Q: An arginine stands on a strand of the target, a bacterial universal stress protein, in a site otherwise rich in glutamates. The binder is a nanobody, numbered sequentially along its chain.

The target sequence is: MKIIVPSAGPVPDQRTAGYVINIAKRLNAQLVVLRVLMEKETEAVGEQSLSLFIEKGKKEKVPVIGILRRGDIASVIIEVAEEKSVDLIILGVSRGEIVAEWLNAEAMEKTDIPVLIIPKWVPPADRS

The starting nanobody is: QVQLVESGGGLVQAGDSLRLACAASGIVSSINTMGWFRQAPGKEREYIARINVGSGRTYYADSVKGRYTISRDNAKNTAYLQMNSLKPEDTANYYCAAIVLRDLGYYEGEDRYWGQGTQVTVSS

This is the structural model for those sequences.
Amino acid sequence: MKIIVPSAGPVPDQRTAGYVINIAKRLNAQLVVLRVLMEKETEAVGEQSLSLFIEKGKKEKVPVIGILRRGDIASVIIEVAEEKSVDLIILGVSRGEIVAEWLNAEAMEKTDIPVLIIPKWVPPADRS
Amino acid sequence: QVQLVESGGGLVQAGDSLRLACAASGIVSSINTMGWFRQAPGKEREYIARINVGSGRTYYADSVKGRYTISRDNAKNTAYLQMNSLKPEDTANYYCAAIVLRDLGYYEGEDRYWGQGTQVTVSS
């Protein structure tokens, strides 16, 4: 089983990353962590977000692969999910912008892959 | 190790159509995605469209949706951009890009290759 976890913007907090790793562990799944970069962001900025999940995966013995991509968020998620033959998309790891962009793009009409939206632990800082 | 050559640019009038071509050479079997960007003088480079080589899926920026169509001839390793209903605002250097995936173990990134560009000028 493969699960994709897309993120953008600020690095996810430790609790949210831990929750996702625990889901993957309980499902005996491989985790594909996708960081979507803005055109001005460097790969080094994206590696910080990926390192969080990779280190937690090592600790919990969950297979994790990190992927860096550029482009519009919803299209990149669908493209990578299909390319990697993932079984499940988990949203809600980053700020709520990914969920909003997913819904605005009507992305559920463009893929048959199930989507799980995790509950927020703390309200997003949606001020920028 | 991918080389890209754009062609098809020129001077046209508002409302006209143009078809740009981007021929890829070198290690073309490694290309994951081909796409188009543009840059007007004094502006940042703007994404326009891309096509995934494997799936054939196409994607468009909102600024050109409905007027531009990207396609690919797999036998010729050439991507095309059909531009219809051109406006003076579409005046720019148009750049082809190719994306090759870079597998480094725990990380998969992108190597991006650029053409030299072709100028499109739309007069009113």

How does it meet that arginine?

A: Every structure here is predicted, and every verdict on binding comes from scoring those models, with nothing measured. The arginine is target Arg69. The binder's CDR3 loop lies along its strand, forming salt bridges to it through Glu108 and Glu110. CDR1 and CDR2 face a target helix bearing Glu79, Glu82 and Glu83.

Q: What does mutating arginine 50 to lysine in CDR2 do?

A: The variant scores about level with the starting design, which stays in place. Lysine keeps the salt bridge to target Glu79, so either positive side chain seems adequate at this stage. Elsewhere, binder Arg57 loses a hydrogen bond to the backbone of target Lys110, and binder Arg112 its salt bridge to Glu39, at no evident cost.

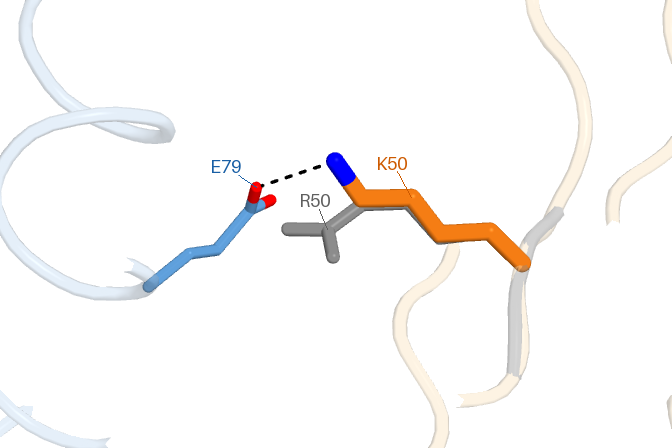
Arginine 50 to lysine beside target Glu79, with the old side chain in gray, the new one in orange and target residues in blue. The close-ups each come from a single predicted structure, whose polar contacts are dashed; only those that persist from model to model count as bonds in the text.

Q: And glutamate 110 to phenylalanine, in CDR3?

A: It scores above the start and becomes the best design so far. Glutamate rests against target Arg69 and pairs with its charge, whereas the phenylalanine ring spreads across Leu68, Arg69 and Arg70. Covering the leucine and the long arginine stems is probably worth more than an exposed salt bridge. Binder Arg50 also gains a hydrogen bond to Ser75, while binder Arg102 loses its bridge to Glu43.

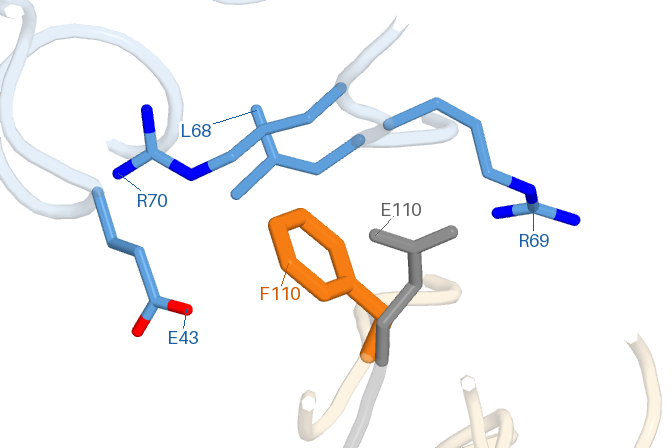
Glutamate 110 to phenylalanine, with target Glu43, Leu68, Arg69 and Arg70.

Q: With Phe110 carried forward, how does glutamate fare next door, in the mutation glycine 109 to glutamate?

A: Far below the best design so far. The glycine only grazes target Leu68 and Arg69, yet with glutamate the prediction finds no reliable placement for the binder. A side chain may lack room here, or the loop may need a backbone shape that glycine adopts easily.

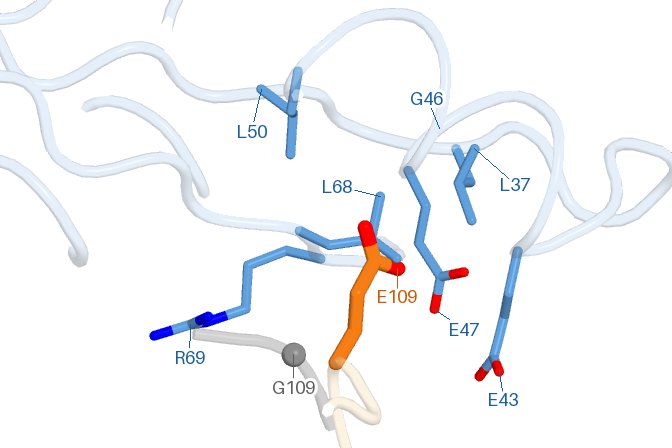
Glycine 109 to glutamate, laid onto the earlier pose, near target Glu43, Glu47, Leu68 and Arg69.

Q: What about glycine 109 to tyrosine?

A: This variant also scores far below the best design so far. The light touch on target Leu68 and Arg69 gives way to an uncertain pose. Since tyrosine is neutral, charge alone is unlikely to explain the trouble at this position.

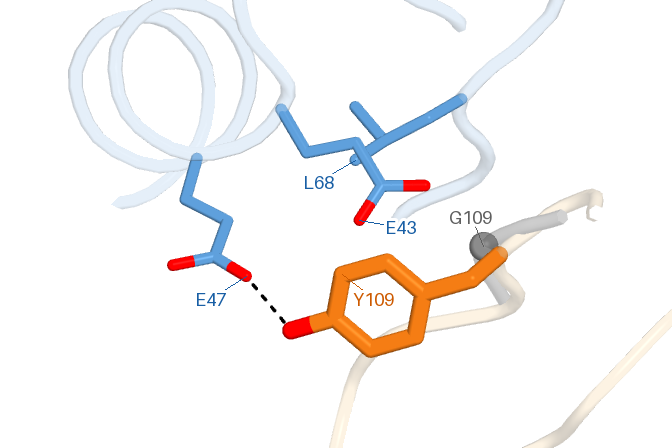
Glycine 109 to tyrosine, with target Glu43, Glu47 and Leu68.

Q: How does glycine 105 to serine, earlier in the same loop, compare?

A: It scores roughly even with the best design so far and is not kept. Gly105 just brushes target Ile65, and serine makes no consistent contact. The pose shifts: binder Tyr59 settles against Asp72, while hydrogen bonds from binder Asn52 to Glu79 and binder Tyr106 to Gly66 disappear. This glycine apparently tolerates a small side chain.

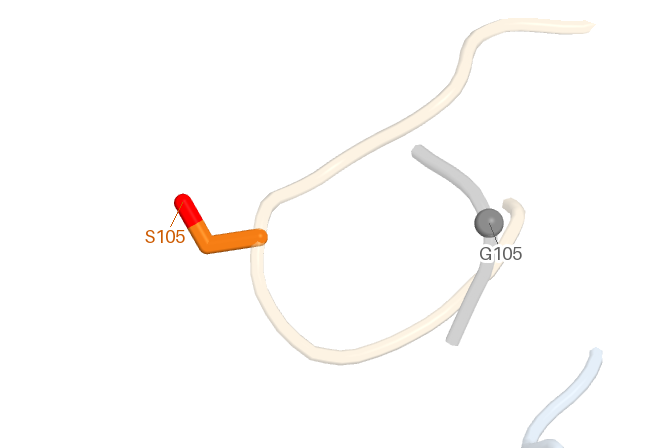
Glycine 105 to serine, with no target residue close enough to be drawn.

Q: What happens to arginine 50 to lysine now that Phe110 is present?

A: This time it scores below the best design so far. Here Arg50 both bridges to target Glu79 and hydrogen-bonds to Ser75, and lysine keeps only the bridge. Arginine's broad tip can serve neighboring partners at once, which may be why the same mutation now has a cost. Binder Asn52 also stops packing against Glu79, though binder Arg102 recovers its bridge to Glu43.

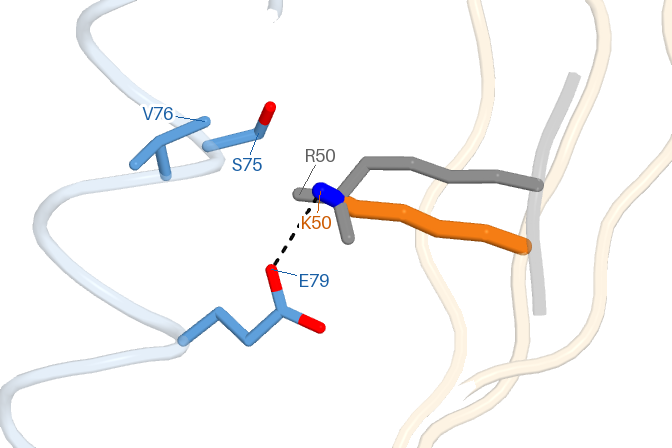
Arginine 50 to lysine, with target Ser75, Val76 and Glu79.

Q: What comes of glutamate 108 to tyrosine in CDR3?

A: The score lands far below the best design so far. Glu108 forms backbone hydrogen bonds with target Gly66 and Leu68, and its side chain pairs with Arg69 and Lys84. With tyrosine the binder adopts a different pose, setting the ring against Val5, Pro6 and Trp121. The salt bridges likely help hold the loop along the strand.

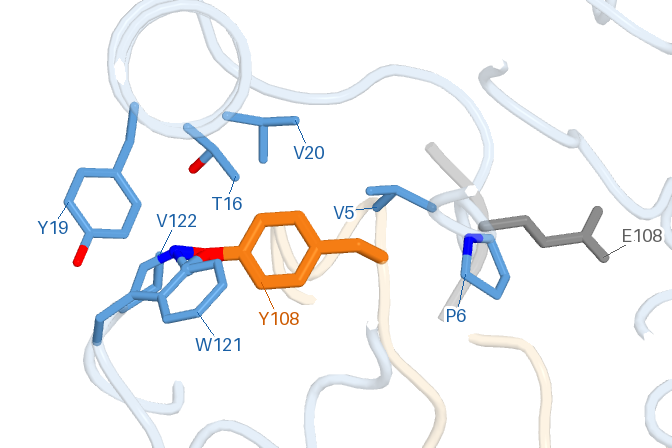
Glutamate 108 to tyrosine in the variant's pose, with target Val5, Pro6, Tyr19 and Trp121.

Q: And tyrosine 106 to arginine, also in CDR3?

A: That scores above the best design so far and takes its place. Tyrosine leans on target Ile54 and makes a backbone hydrogen bond with Gly66. Arginine gives these up for a salt bridge to Glu55, and binder Arg57 gains packing against Ile78. A long, positive side chain plausibly suits the acidic surface of this helix.

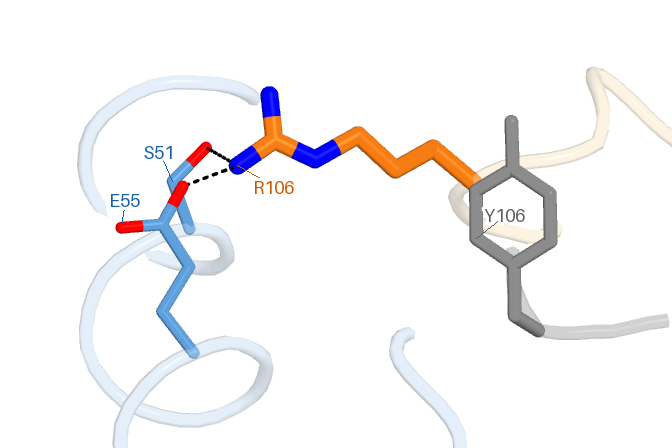
Tyrosine 106 to arginine, with target Ser51 and Glu55.

Q: The design now carries Phe110 and Arg106. What does arginine 57 to aspartate do in CDR2?

A: It drops the score far below the best design so far. Arg57 lies against target Ile78 and Glu82, forms a salt bridge with Glu82 and hydrogen-bonds to the backbone of target Lys110. With aspartate, no dependable pose emerges. It probably lacks the reach, and it would bring a negative charge to an acidic helix.

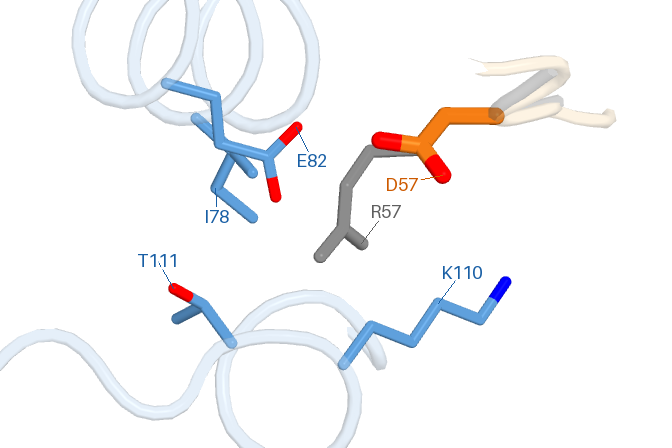
Arginine 57 to aspartate, laid onto the earlier pose, with target Ile78, Glu82 and Lys110.

Q: Where does glycine 109 to leucine land?

A: Far below the best design so far. Glycine's faint contact with target Leu68 and Arg69 is replaced by an unsettled pose. Even beside a target leucine, a hydrophobic side chain does not help, which again suggests a limit of space or backbone shape.

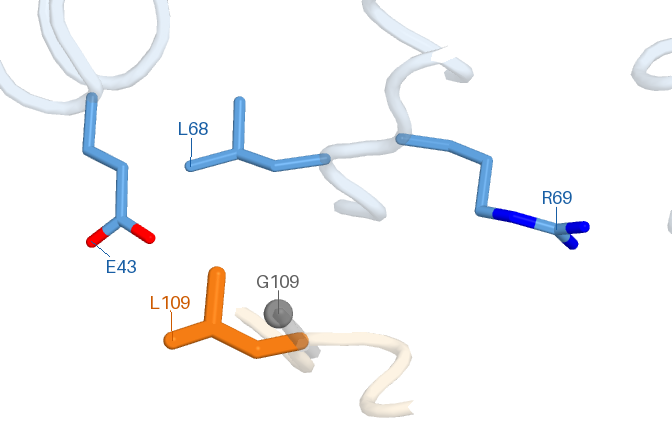
Glycine 109 to leucine, with target Glu43, Leu68 and Arg69.

Q: How about arginine 50 to tyrosine?

A: The variant scores far below the best design so far. In the current model, Arg50 forms salt bridges with target Asp72 and Glu79. Tyrosine touches and hydrogen-bonds to Glu79 but cannot offset either charge, and binder Arg57 loses its packing on Ile78 and Glu82. Taken with the lysine results, this suggests that positive charge matters most here, with arginine's shape adding to it.

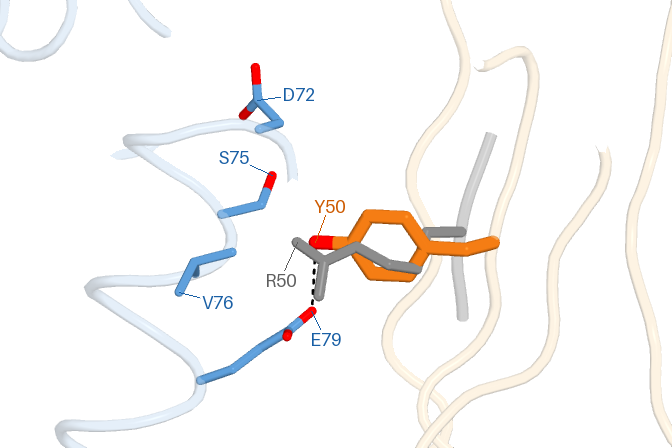
Arginine 50 to tyrosine, with target Asp72, Ser75, Val76 and Glu79.

Q: What does glycine 109 to glutamate give with Arg106 in the loop?

A: Again a score far below the best design so far. The binder moves to another pose, where position 109 leaves target Leu68 and Arg69 to hydrogen-bond with Ser7 and rest on Ser7 and Ala8. These new contacts appear to be a poor substitute for the original site.

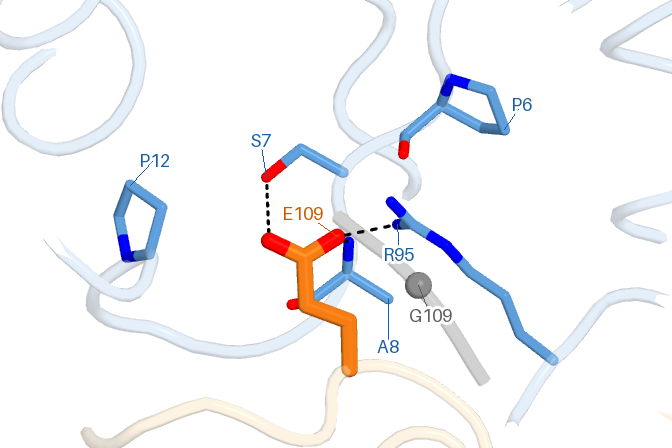
Glycine 109 to glutamate in the variant's pose, with target Pro6, Ser7, Ala8 and Arg95.

Q: And glycine 109 to tyrosine on this same design?

A: It too scores far below the best design so far. Where glycine sits lightly by target Leu68 and Arg69, tyrosine leaves the binder's placement in doubt. A residue can evidently matter while making almost no contact itself.

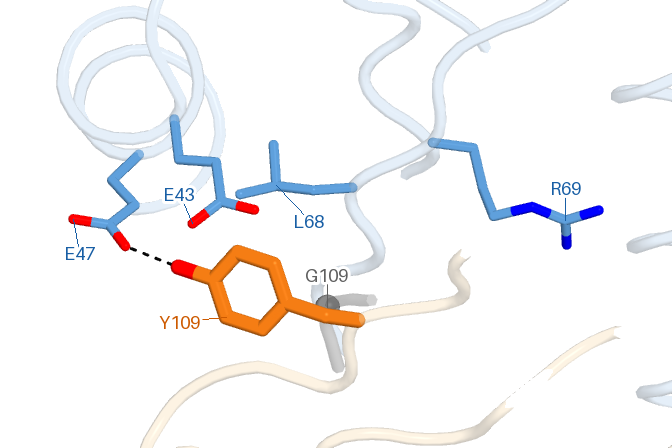
Glycine 109 to tyrosine, with target Glu43, Glu47, Leu68 and Arg69.

Q: What is the result of glutamate 108 to tryptophan?

A: Its score falls far below the best design so far. The backbone bonds to target Gly66 and Leu68 vanish, along with the salt bridge to Lys84. In a different pose, tryptophan nestles among Val5, Thr16, Tyr19, Val20 and Gly92. As with tyrosine, aromatic packing elsewhere does not seem to repay the loss of the strand pairing.

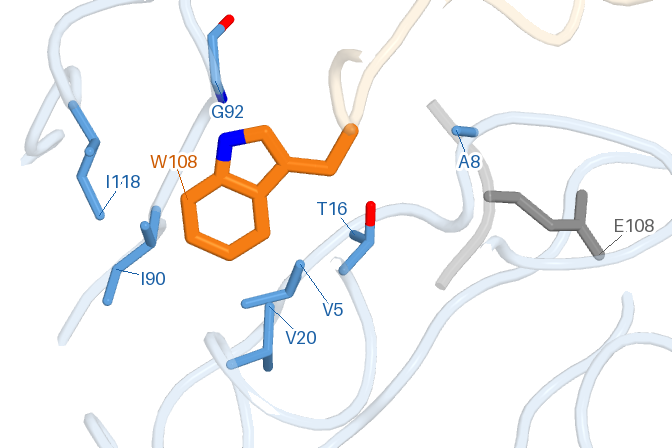
Glutamate 108 to tryptophan in the variant's pose, with target Val5, Thr16, Val20 and Gly92.

Q: In CDR1, how does threonine 33 to tyrosine score?

A: Far below the best design so far. Thr33 hardly reaches target Glu79, and the tyrosine variant has no trustworthy pose. So slight a contact does not explain the result, though the ring might crowd the binder residues that meet this helix.

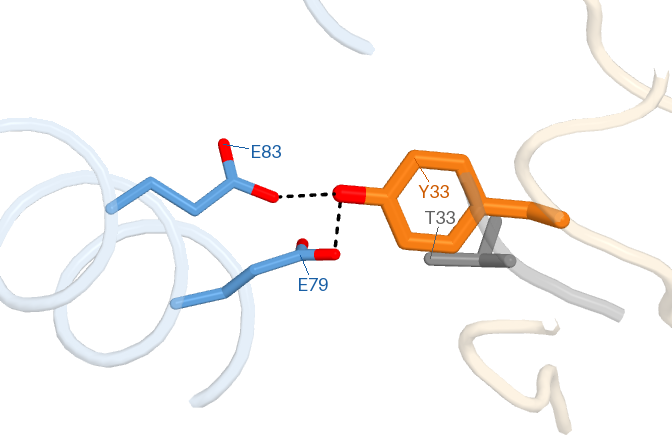
Threonine 33 to tyrosine, with target Glu79 and Glu83.

Q: What about arginine 112 to tyrosine in CDR3?

A: It scores below the best design so far. Arg112 pairs with target Glu39 but sits near the like charge of Arg70. Tyrosine removes that repulsion and packs against Arg70, yet forfeits the salt bridge. Binder Phe110 gains contact with Leu37, while binder Arg57 and Tyr59 lose packing on Glu82 and Ser75. The cost may lie in those losses as much as in the bridge.

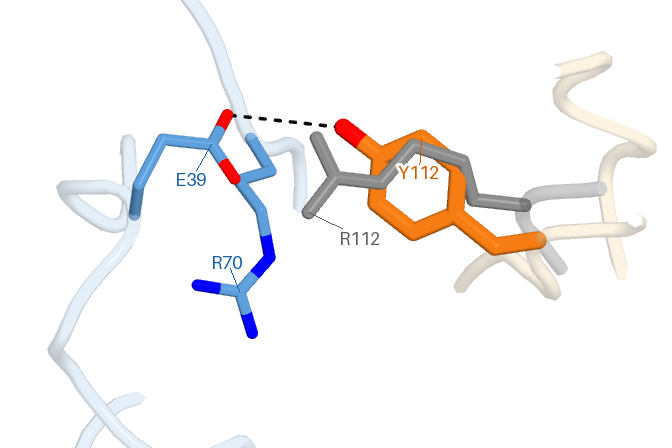
Arginine 112 to tyrosine, with target Glu39 and Arg70.

Q: How does asparagine 32 to glutamine do in CDR1?

A: The score comes in below the best design so far. Asn32 hydrogen-bonds to target Glu83, and the longer glutamine reaches Glu79 as well. However, binder Asn52 and Arg57 lose packing on Glu79 and Ile78. An added hydrogen bond does not guarantee a higher score, and the contacts leave the cause unclear.

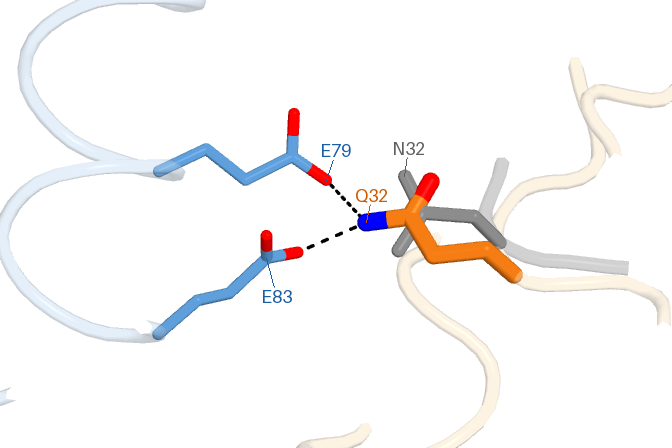
Asparagine 32 to glutamine, with target Glu79 and Glu83.

Q: And asparagine 32 to histidine?

A: This variant scores above the best design so far and replaces it. Histidine keeps the hydrogen bond to target Glu83 and also lays its ring against that residue, while binder Tyr107 gains a hydrogen bond to Glu47. The packing lost with glutamine is lost here too, as is that of binder Arg57 on Glu82. The advantage may therefore come from the ring's fit or the new CDR3 contact.

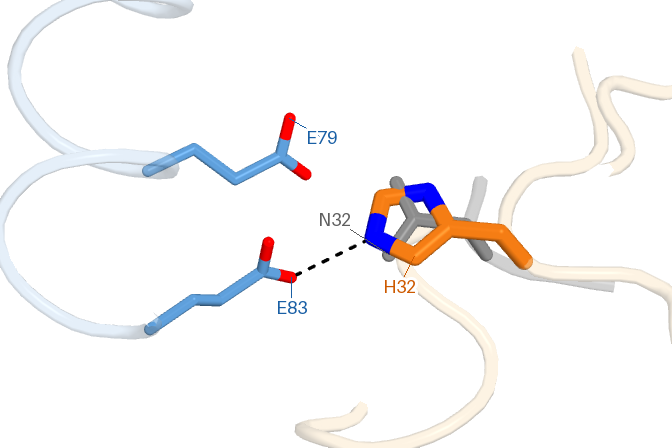
Asparagine 32 to histidine, with target Glu79 and Glu83.

Q: Which design is best overall?

A: The one combining glutamate 110 to phenylalanine, tyrosine 106 to arginine and asparagine 32 to histidine. It scores far above the start, and its interface is predicted with confidence.

Its sequence is: QVQLVESGGGLVQAGDSLRLACAASGIVSSIHTMGWFRQAPGKEREYIARINVGSGRTYYADSVKGRYTISRDNAKNTAYLQMNSLKPEDTANYYCAAIVLRDLGRYEGFDRYWGQGTQVTVSS

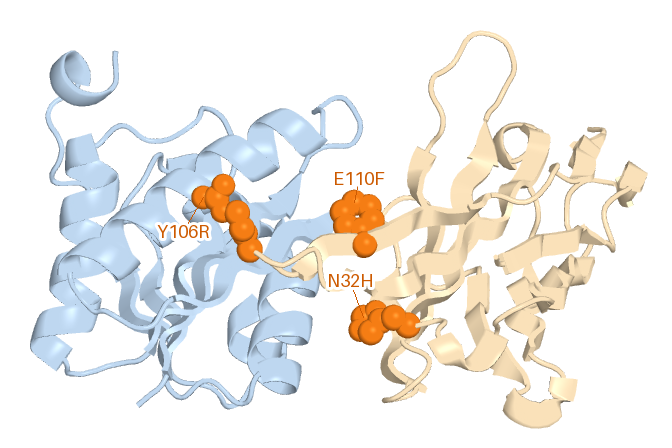
The final complex, with the target in pale blue, the binder in pale orange and the side chains that differ from the start as orange spheres.

Q: What does this target want from a binder?

A: The predictions favor a CDR3 paired with the target strand. Binder Glu108 bonds to the backbone of Gly66 and Leu68 and bridges to Arg69 and Lys84, with glycine beside it at 109. Aromatic rings flank this pair: Tyr107 against target Glu47 and Leu50, and Phe110 across Leu68, Arg69 and Arg70.

Around that core, they favor arginines facing the target's acids, with binder Arg50 at Glu79, Arg57 at Glu82, Arg106 at Glu55 and Arg112 at Glu39. Binder His32 and Asn52 supply hydrogen bonds to Glu83.

They disfavor sizable side chains at binder position 109, aromatics at 108, tyrosine at 33, glutamine at 32, and giving up the positive charge at 50, 57 or 112.